Reading the P95 corner of CbiX with a nanobody

A proline stands at the bend where a helix of the target gives way, through a short loop, to a strand. Its ring is rigid and greasy, and the backbone around it still offers hydrogen bonds, so a binder can meet it in two ways at once. The target is the cobalamin biosynthesis protein CbiX from Oceanospirillum, a member of a family associated with cobalt insertion on the way to vitamin B12. The binder is a nanobody, a single antibody domain with three variable loops, CDR1 to CDR3. Everything said here about structure and binding is computed: no binding experiment stands behind it, and each effect is a structure prediction model's output.

Target, CbiX: MQQQKKVLVLLAHGSRDPRWQEPFHQLTQQITESQNNPVYLAFMELCSPSLEEVVAQVDSQQYQQLEIIPLFFSAGRHLRHDVPQQIEELARKYPQLSIHLQGPIGLHPKMTQTLTELIQDM

Starting nanobody: QVQLAESGGGLVQAGGSLRLSCAASGRTSGLNSMGWFRQAPGKERDFVAGINLKDGSTYYADSVKGRFTITRDNYKNTLYLQMDSLKPEDTAVYYCKGNTVTIGGPPPDDVWGQGTLVTVSS

Modelled complex:
Amino acid sequence: MQQQKKVLVLLAHGSRDPRWQEPFHQLTQQITESQNNPVYLAFMELCSPSLEEVVAQVDSQQYQQLEIIPLFFSAGRHLRHDVPQQIEELARKYPQLSIHLQGPIGLHPKMTQTLTELIQDM
Amino acid sequence: QVQLAESGGGLVQAGGSLRLSCAASGRTSGLNSMGWFRQAPGKERDFVAGINLKDGSTYYADSVKGRFTITRDNYKNTLYLQMDSLKPEDTAVYYCKGNTVTIGGPPPDDVWGQGTLVTVSS
Repeated sequence: MQQQKKVLVLLAHGSRDPRWQEPFHQLTQQITESQNNPVYLAFMELCSPSLEEVVAQVDSQQYQQLEIIPLFFSAGRHLRHDVPQQIEELARKYPQLSIHLQGPIGLHPKMTQTLTELIQDM
Repeated sequence: QVQLAESGGGLVQAGGSLRLSCAASGRTSGLNSMGWFRQAPGKERDFVAGINLKDGSTYYADSVKGRFTITRDNYKNTLYLQMDSLKPEDTAVYYCKGNTVTIGGPPPDDVWGQGTLVTVSS
């Protein structure tokens, strides 16, 4: 049984307002506690750290796979254009990594099911 | 999908040389880069050398710079690692890896070879 060592990166939009950022930090802590892979939080813009800054902090000589999980409800222009371009640059800088950008988590069937159940209770 | 097969490992005296080969088959056009990792007994799998398949740039771990050379034969779809001035600390199983950049969909399949053992005696 071969298991690739991977790093998970939660990717959020970003804001200059720390109050906007705080729920994402709390979520990242909860996710980190629920599993064995390292988990990092990155922002696309307006605050640190960026995706590139997070990847630079990772000990890339030990890790083989980068999983990027967009904390969005839908794929917008950033996920269709800007983030893929950043990923191509990261793949050049870190040739030892395979990189996977997941679809936005809000479109995952389990997310849809959870929202349906929550709204039924309202 | 891509299949990778390593060869060329063996026993060699310190100061000697070996050349490892990695034959790639299948959908190799989907790879962004290829490279070598190694795993010494009781240690984590570490990056050794890589080559970007788009522009041919090469990258080396500090511990092997000046001693190892990564090359690729596009005609034969084969990756090589020339290892010179070998030291006992180079003893490890050497793995060929193909790296992908994937956007959306499920995570990609494992793109590792089976490994080839290099033993460097003093």

Residues are numbered in order along each chain as shown, not by an antibody scheme. The proline is the target's P95. On one side lies the end of a helix, with A91 and R92; on the other runs the strand S98 to L101, beside a surface rich in glutamine, including Q64 and Q96. In the starting model, the binder's CDR3 lies along that strand, with T100, T102 and G104 making backbone-to-backbone hydrogen bonds to I99 and L101. The binder's S33 and Y59 reach P95, its F37 and F47 cover Q96, and its E44 forms a salt bridge with K5. This start is the first working design.

The first design carries one mutation, N99→D, in CDR3. It was evaluated for its effect on binding to the target, and the predicted call is unfavorable. In the working design, the binder's N99 hydrogen-bonds to the backbone of P95 and packs against Q96 and L97. D99 only grazes A91, L97, S98 and I99. The whole pose moves: the binder's N32 gains contacts with E88, A91 and R92, while S33 loses its hydrogen bond to P95. The added negative charge probably suits this spot less well than a neutral amide. The working design is unchanged.

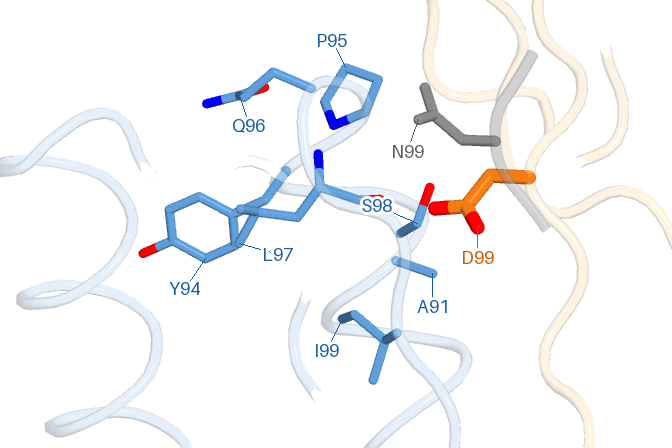
Close-up of N99→D, with the old side chain gray, the new one orange and the target's A91, Y94, P95, Q96, L97, S98 and I99 in blue. Dashes in these pictures mark polar contacts in a single prediction; the text follows the consensus of the predictions, so the two can differ.

The next design joins S33→F in CDR1 with I103→F in CDR3. The predicted grip of this double variant on the target loosens greatly. The binder's S33 had hydrogen-bonded to the backbone of P95 and rested against its ring, and I103 had filled a greasy spot between P84 and L101. With both phenylalanines the model finds no arrangement it trusts, so there are no new contacts to weigh. Two bulky rings arriving together may be hard to seat, but the result cannot say which one matters more. The start remains the working design.

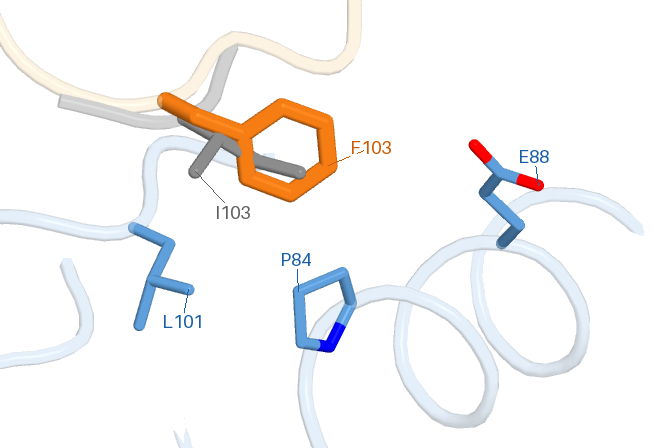
Close-up of I103→F, with the target's P84, E88 and L101.

N32→G, also in CDR1, comes next. The N32→G variant is predicted to be a far weaker binder than the working design. The old contact gives little warning, since the binder's N32 merely brushes A91. With glycine the model no longer places the binder reliably. Glycine makes a backbone more flexible, which might unsettle the loop, but the contacts themselves do not explain so large a drop. The mutation is not kept.

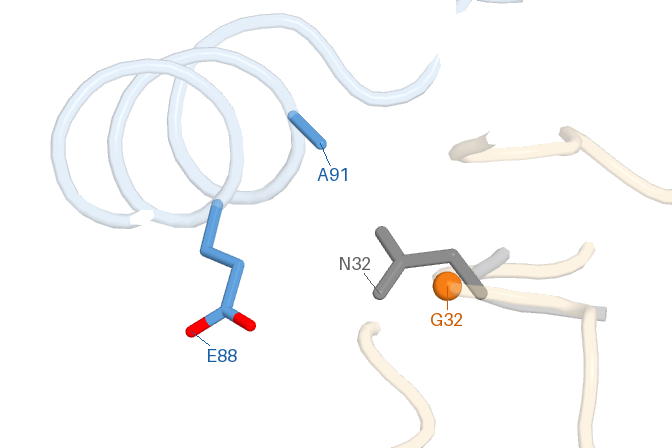
Close-up of N32→G, with the target's E88 and A91.

I103→Y returns to the tip of CDR3. It was evaluated for its effect on binding to the target, and the predicted call is favorable. The binder's Y103 keeps the packing on P84 and L101 that I103 had, and adds a hydrogen bond to E88. Elsewhere N99 gains a hydrogen bond to S98, while the D55 salt bridge with R92 and the packing of T102 on H100 disappear. A plausible reading is that tyrosine offers both a greasy ring and a polar end where the target has both kinds of surface. I103→Y is carried forward.

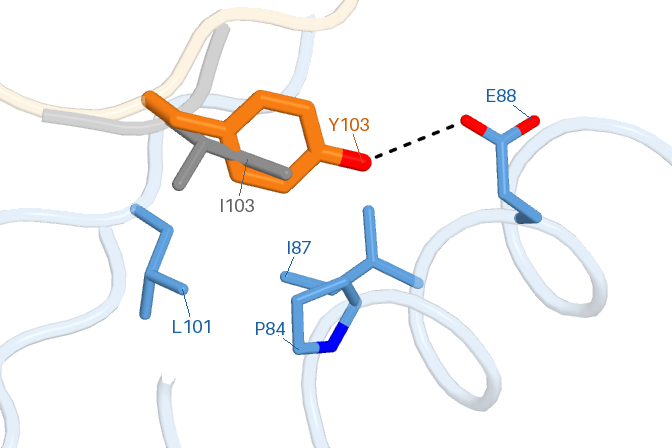
Close-up of I103→Y, with the target's P84, I87, E88 and L101.

The following design pairs S33→A in CDR1 with G50→N in CDR2. Its predicted grip on the target loosens. The binder's A33 has only a faint touch on P95, without the hydrogen bond and packing of S33, while N50 now packs on P95, where G50 had no steady contact. Farther off, N99 loses its hydrogen bond to S98 and W112 its packing on Q64. The two mutations arrive together, so neither can be blamed alone. The working design still has S33 and G50.

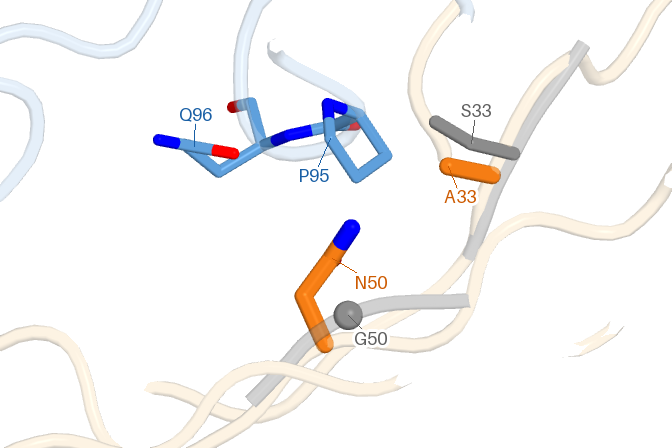
Close-up of S33→A and G50→N, with the target's P95 and Q96.

N52→E changes a neighboring part of CDR2. The N52→E variant is predicted to be a far weaker binder than the working design. The binder's N52 lies lightly against A91, R92 and P95. An acid near the positively charged R92 might be expected to help, yet the model gives no dependable pose for E52. The known contacts do not explain why. N52 stays for now.

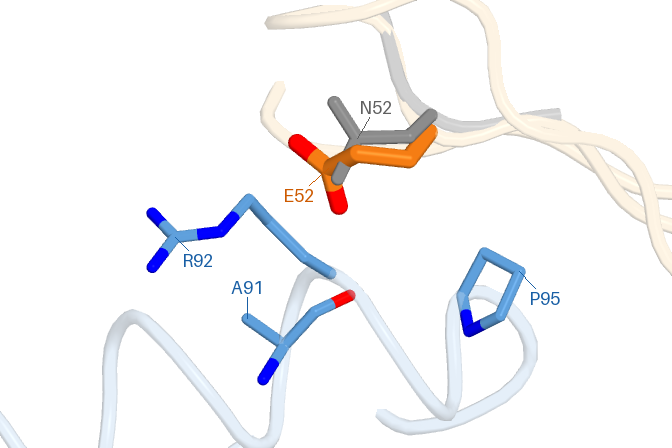
N52→E laid onto the working design's pose, with the target's A91, R92 and P95.

The same position changes again in a design that combines N52→H with N99→S in CDR3. The pair was evaluated for its effect on binding to the target, and the predicted call is favorable. The binder's H52 now packs on R92. S99 keeps the hydrogen bond to the backbone of P95 but gives up the contacts N99 made with L97 and S98. Nearby, K97 gains a hydrogen bond to the backbone of Q96, D110 gains one to S98, and Y103 loses its bond to E88. A flat histidine ring can lie against arginine, which may help, but the gain belongs to the pair. Both mutations are carried forward.

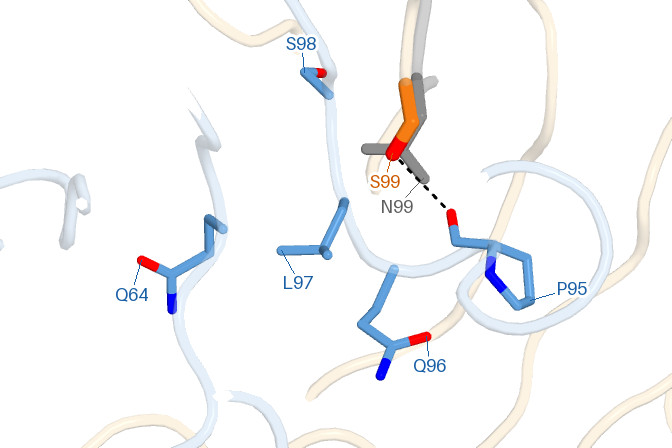
Close-up of N99→S, with the target's Q64, P95, Q96, L97 and S98.

K97→Q alters the base of CDR3. The modelled grip of the K97→Q variant on the target loosens greatly. The binder's K97 packs on Q64 and hydrogen-bonds to S98 and to the backbones of Q64 and Q96, so one long side chain serves several partners. Glutamine is polar but shorter and uncharged, and the model finds no trustworthy pose with it. The lost reach or charge is a likely cause. K97 is retained.

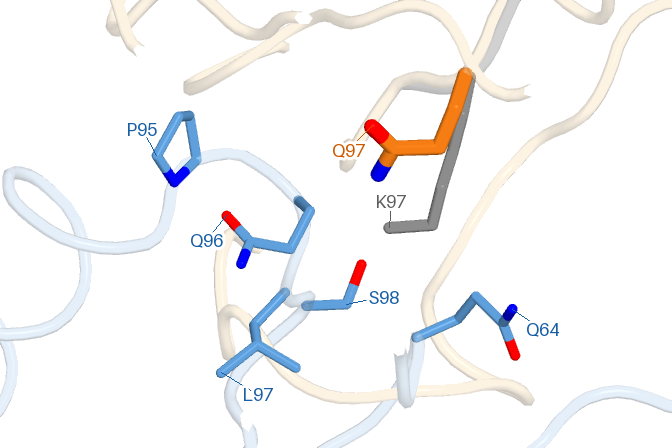
K97→Q laid onto the working design's pose, with the target's Q64, P95, Q96, L97 and S98.

K97→P tests the same lysine with a very different residue. The K97→P variant is predicted to be a far weaker binder than the working design. Proline has neither the length nor the charge to replace K97's hydrogen bonds to S98 and to the Q64 and Q96 backbones. Again no reliable pose emerges. This fits the inference drawn from glutamine, though proline's stiffness could also contribute. K97 remains in place.

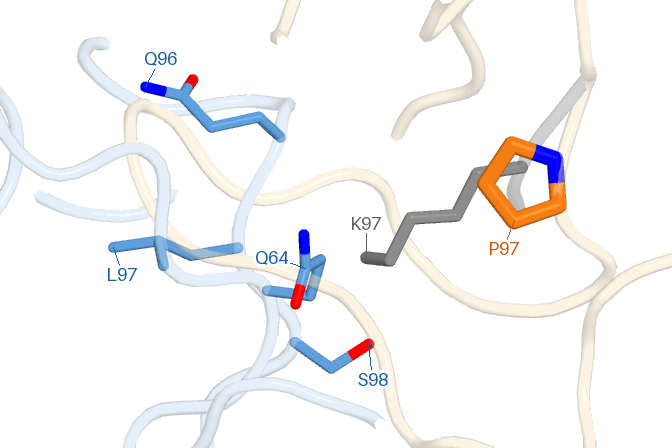
K97→P laid onto the working design's pose, with the target's Q64, Q96, L97 and S98.

P107→T sits further along CDR3. It was evaluated for its effect on binding to the target, and the predicted call is strongly unfavorable. The binder's P107 packs against E67 and H100. Threonine is more polar and lacks the proline ring, and with it the model cannot settle the complex. The loss of that rigid, greasy surface is a reasonable suspect. P107 is kept.

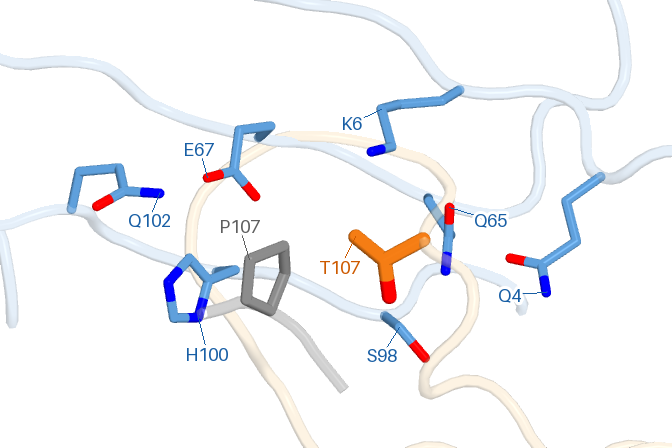
P107→T laid onto the working design's pose, with the target's Q4, K6, Q65, E67, S98, H100 and Q102.

S33→I brings a larger greasy side chain to CDR1. The predicted grip of the S33→I variant on the target loosens greatly. I33 does pack, on both A91 and P95, but the hydrogen bond from S33 to the P95 backbone is gone. So are F37's packing on Q64, T102's hydrogen bond to H100 and D110's packing on Q65. More local contact therefore comes with a poorer interface, perhaps because the added bulk crowds the proline. S33 stays.

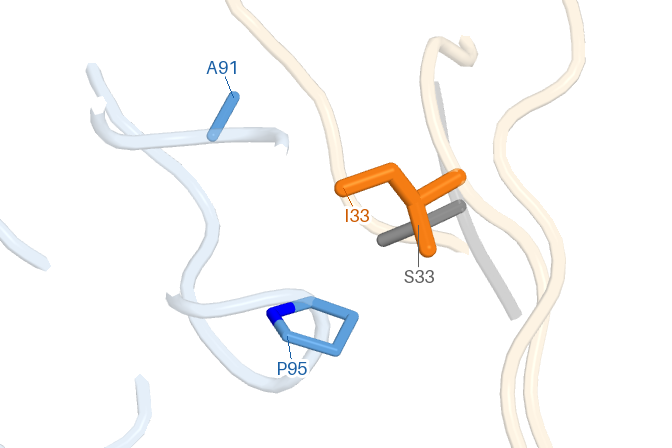
Close-up of S33→I, with the target's A91 and P95.

G104→V falls where CDR3 runs beside the target strand. The G104→V variant is predicted to be a far weaker binder than the working design. The backbone of G104 hydrogen-bonds to both H100 and L101; V104 keeps only the bond to L101. Some packing appears, including Y103 on I87, but T102 loses its hydrogen bond to H100 and P107 its contact with E67. Valine's bulk probably disturbs this close pairing. G104 is retained.

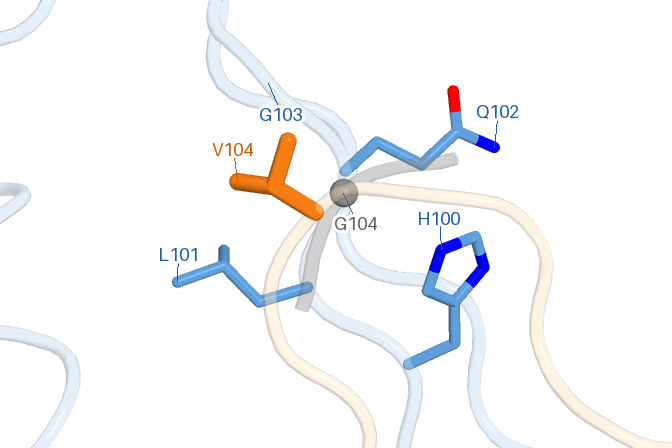
Close-up of G104→V, with the target's H100, L101, Q102 and G103.

The next design combines Y103→W with D109→N, both in CDR3. The pair was evaluated for its effect on binding to the target, and the predicted call is unfavorable. W103 packs on P84 and L101 just as Y103 does. D109 had touched Q4 and Q65 only lightly, and N109 makes no lasting contact. F37 also loses its packing on Q64. Tryptophan's extra size may be unwelcome, but the two changes cannot be separated. Y103 and D109 remain.

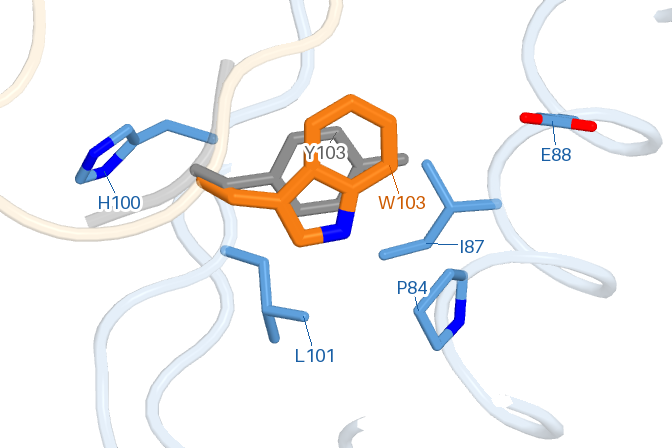
Close-up of Y103→W, with the target's P84, I87, E88, H100 and L101.

G50→R places a long, charged side chain in CDR2. The computed grip of the G50→R variant on the target loosens greatly. The binder's G50 lies close to P95 but hardly contacts it. With arginine there, the model offers no confident placement. The likeliest reason is size, since a small residue has been replaced by one of the largest beside a rigid proline. G50 is kept.

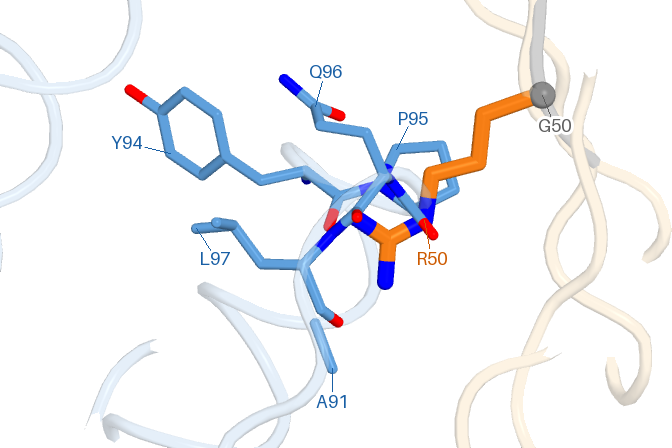
G50→R laid onto the working design's pose, with the target's A91, Y94, P95, Q96 and L97.

G105→S makes a much smaller change in CDR3. The G105→S variant is predicted to be a weaker binder than the working design. G105 gives a backbone hydrogen bond to H100, whereas S105 only skims that histidine. T102 also loses its hydrogen bond to H100, and P107 its packing on E67, although D110 gains a hydrogen bond to Q4. Even a small side chain may be enough to disturb the strand contact. G105 stays.

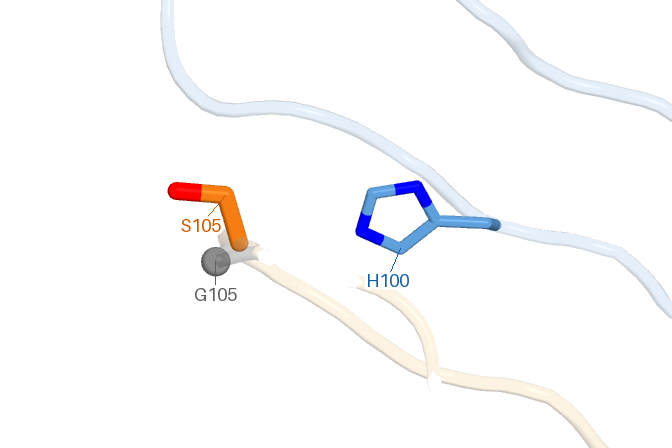
Close-up of G105→S, with the target's H100.

S33→G removes the side chain beside P95. It was evaluated for its effect on binding to the target, and the predicted call is strongly favorable. The binder's G33 barely meets P95, and the hydrogen bond and packing of S33 are lost. In exchange, Y59 hydrogen-bonds to D59 and packs on D59 and Y94, giving up its bond to the R92 backbone. Less bulk at 33 may let the tyrosine resettle. S33→G is carried forward.

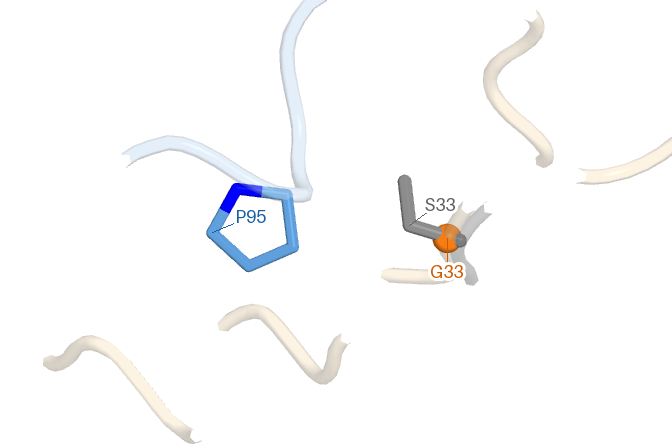
Close-up of S33→G, with the target's P95.

D110→I replaces an acid near the end of CDR3. The predicted grip of the D110→I variant on the target neither tightens nor loosens appreciably. D110 hydrogen-bonds to Q65 and S98 and packs on Q65; I110 keeps only the packing. S99 gains a hydrogen bond to the backbone of Q96, which may offset part of the loss. With no clear gain, D110 remains.

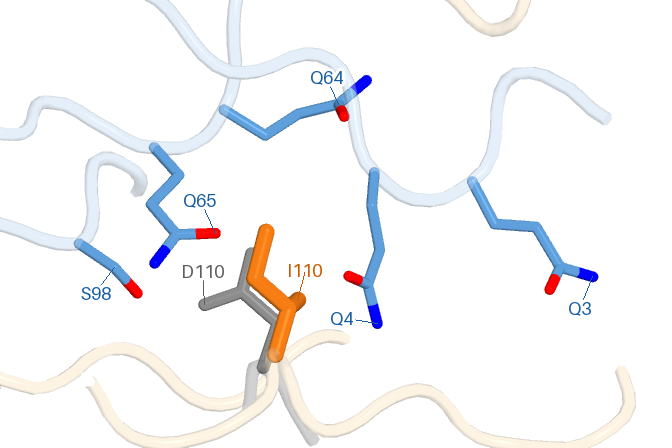
Close-up of D110→I, with the target's Q3, Q4, Q64, Q65 and S98.

The best design of the series is therefore the one that carries S33→G, N52→H, N99→S and I103→Y together. It is predicted to bind far more strongly than the start, with a confidently modelled interface.

Final nanobody: QVQLAESGGGLVQAGGSLRLSCAASGRTSGLNGMGWFRQAPGKERDFVAGIHLKDGSTYYADSVKGRFTITRDNYKNTLYLQMDSLKPEDTAVYYCKGSTVTYGGPPPDDVWGQGTLVTVSS

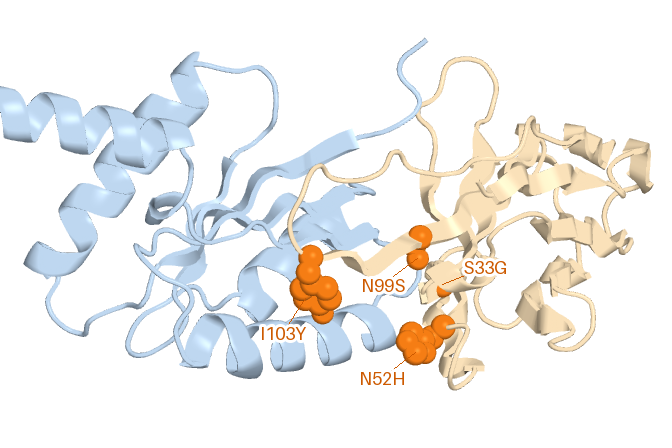
The whole final complex, with CbiX pale blue, the nanobody pale orange and the side chains that differ from the start shown as orange spheres.

What this target wants, as far as the predictions show, is a CDR3 that lies along the strand S98 to L101. In the binder, T100, T102 and G104 hold that line through the backbone. Positions 104 and 105 favor glycine, as valine and serine both cost predicted binding. Position 97 favors lysine, whose length and charge neither glutamine nor proline replaces. Position 107 favors proline against E67 and H100. Position 103 favors tyrosine over the original isoleucine on P84 and L101; phenylalanine and tryptophan fared worse, but each came with a second mutation. Its bond to E88 is not essential, since it vanished in a later design that was predicted to be better.

Around P95, the predictions favor little bulk from the binder. At 33, glycine does best and isoleucine does badly, while alanine and phenylalanine were tried only alongside other changes. Losing the serine's hydrogen bond is evidently tolerable, because glycine loses it too. Position 50 favors glycine over arginine, and asparagine there remains unresolved. Y59 then covers the proline and reaches D59. At 99, a small neutral polar residue is preferable to an acid, and at 52, histidine against R92 is preferable to glutamate, though serine and histidine earned their gain together. N32 is best left alone, for reasons the contacts do not reveal, and position 110 accepts either aspartate or isoleucine. The broader lesson is to add side chains where the target offers a partner, and to keep the binder slim where its backbone or a neighboring ring already does the work.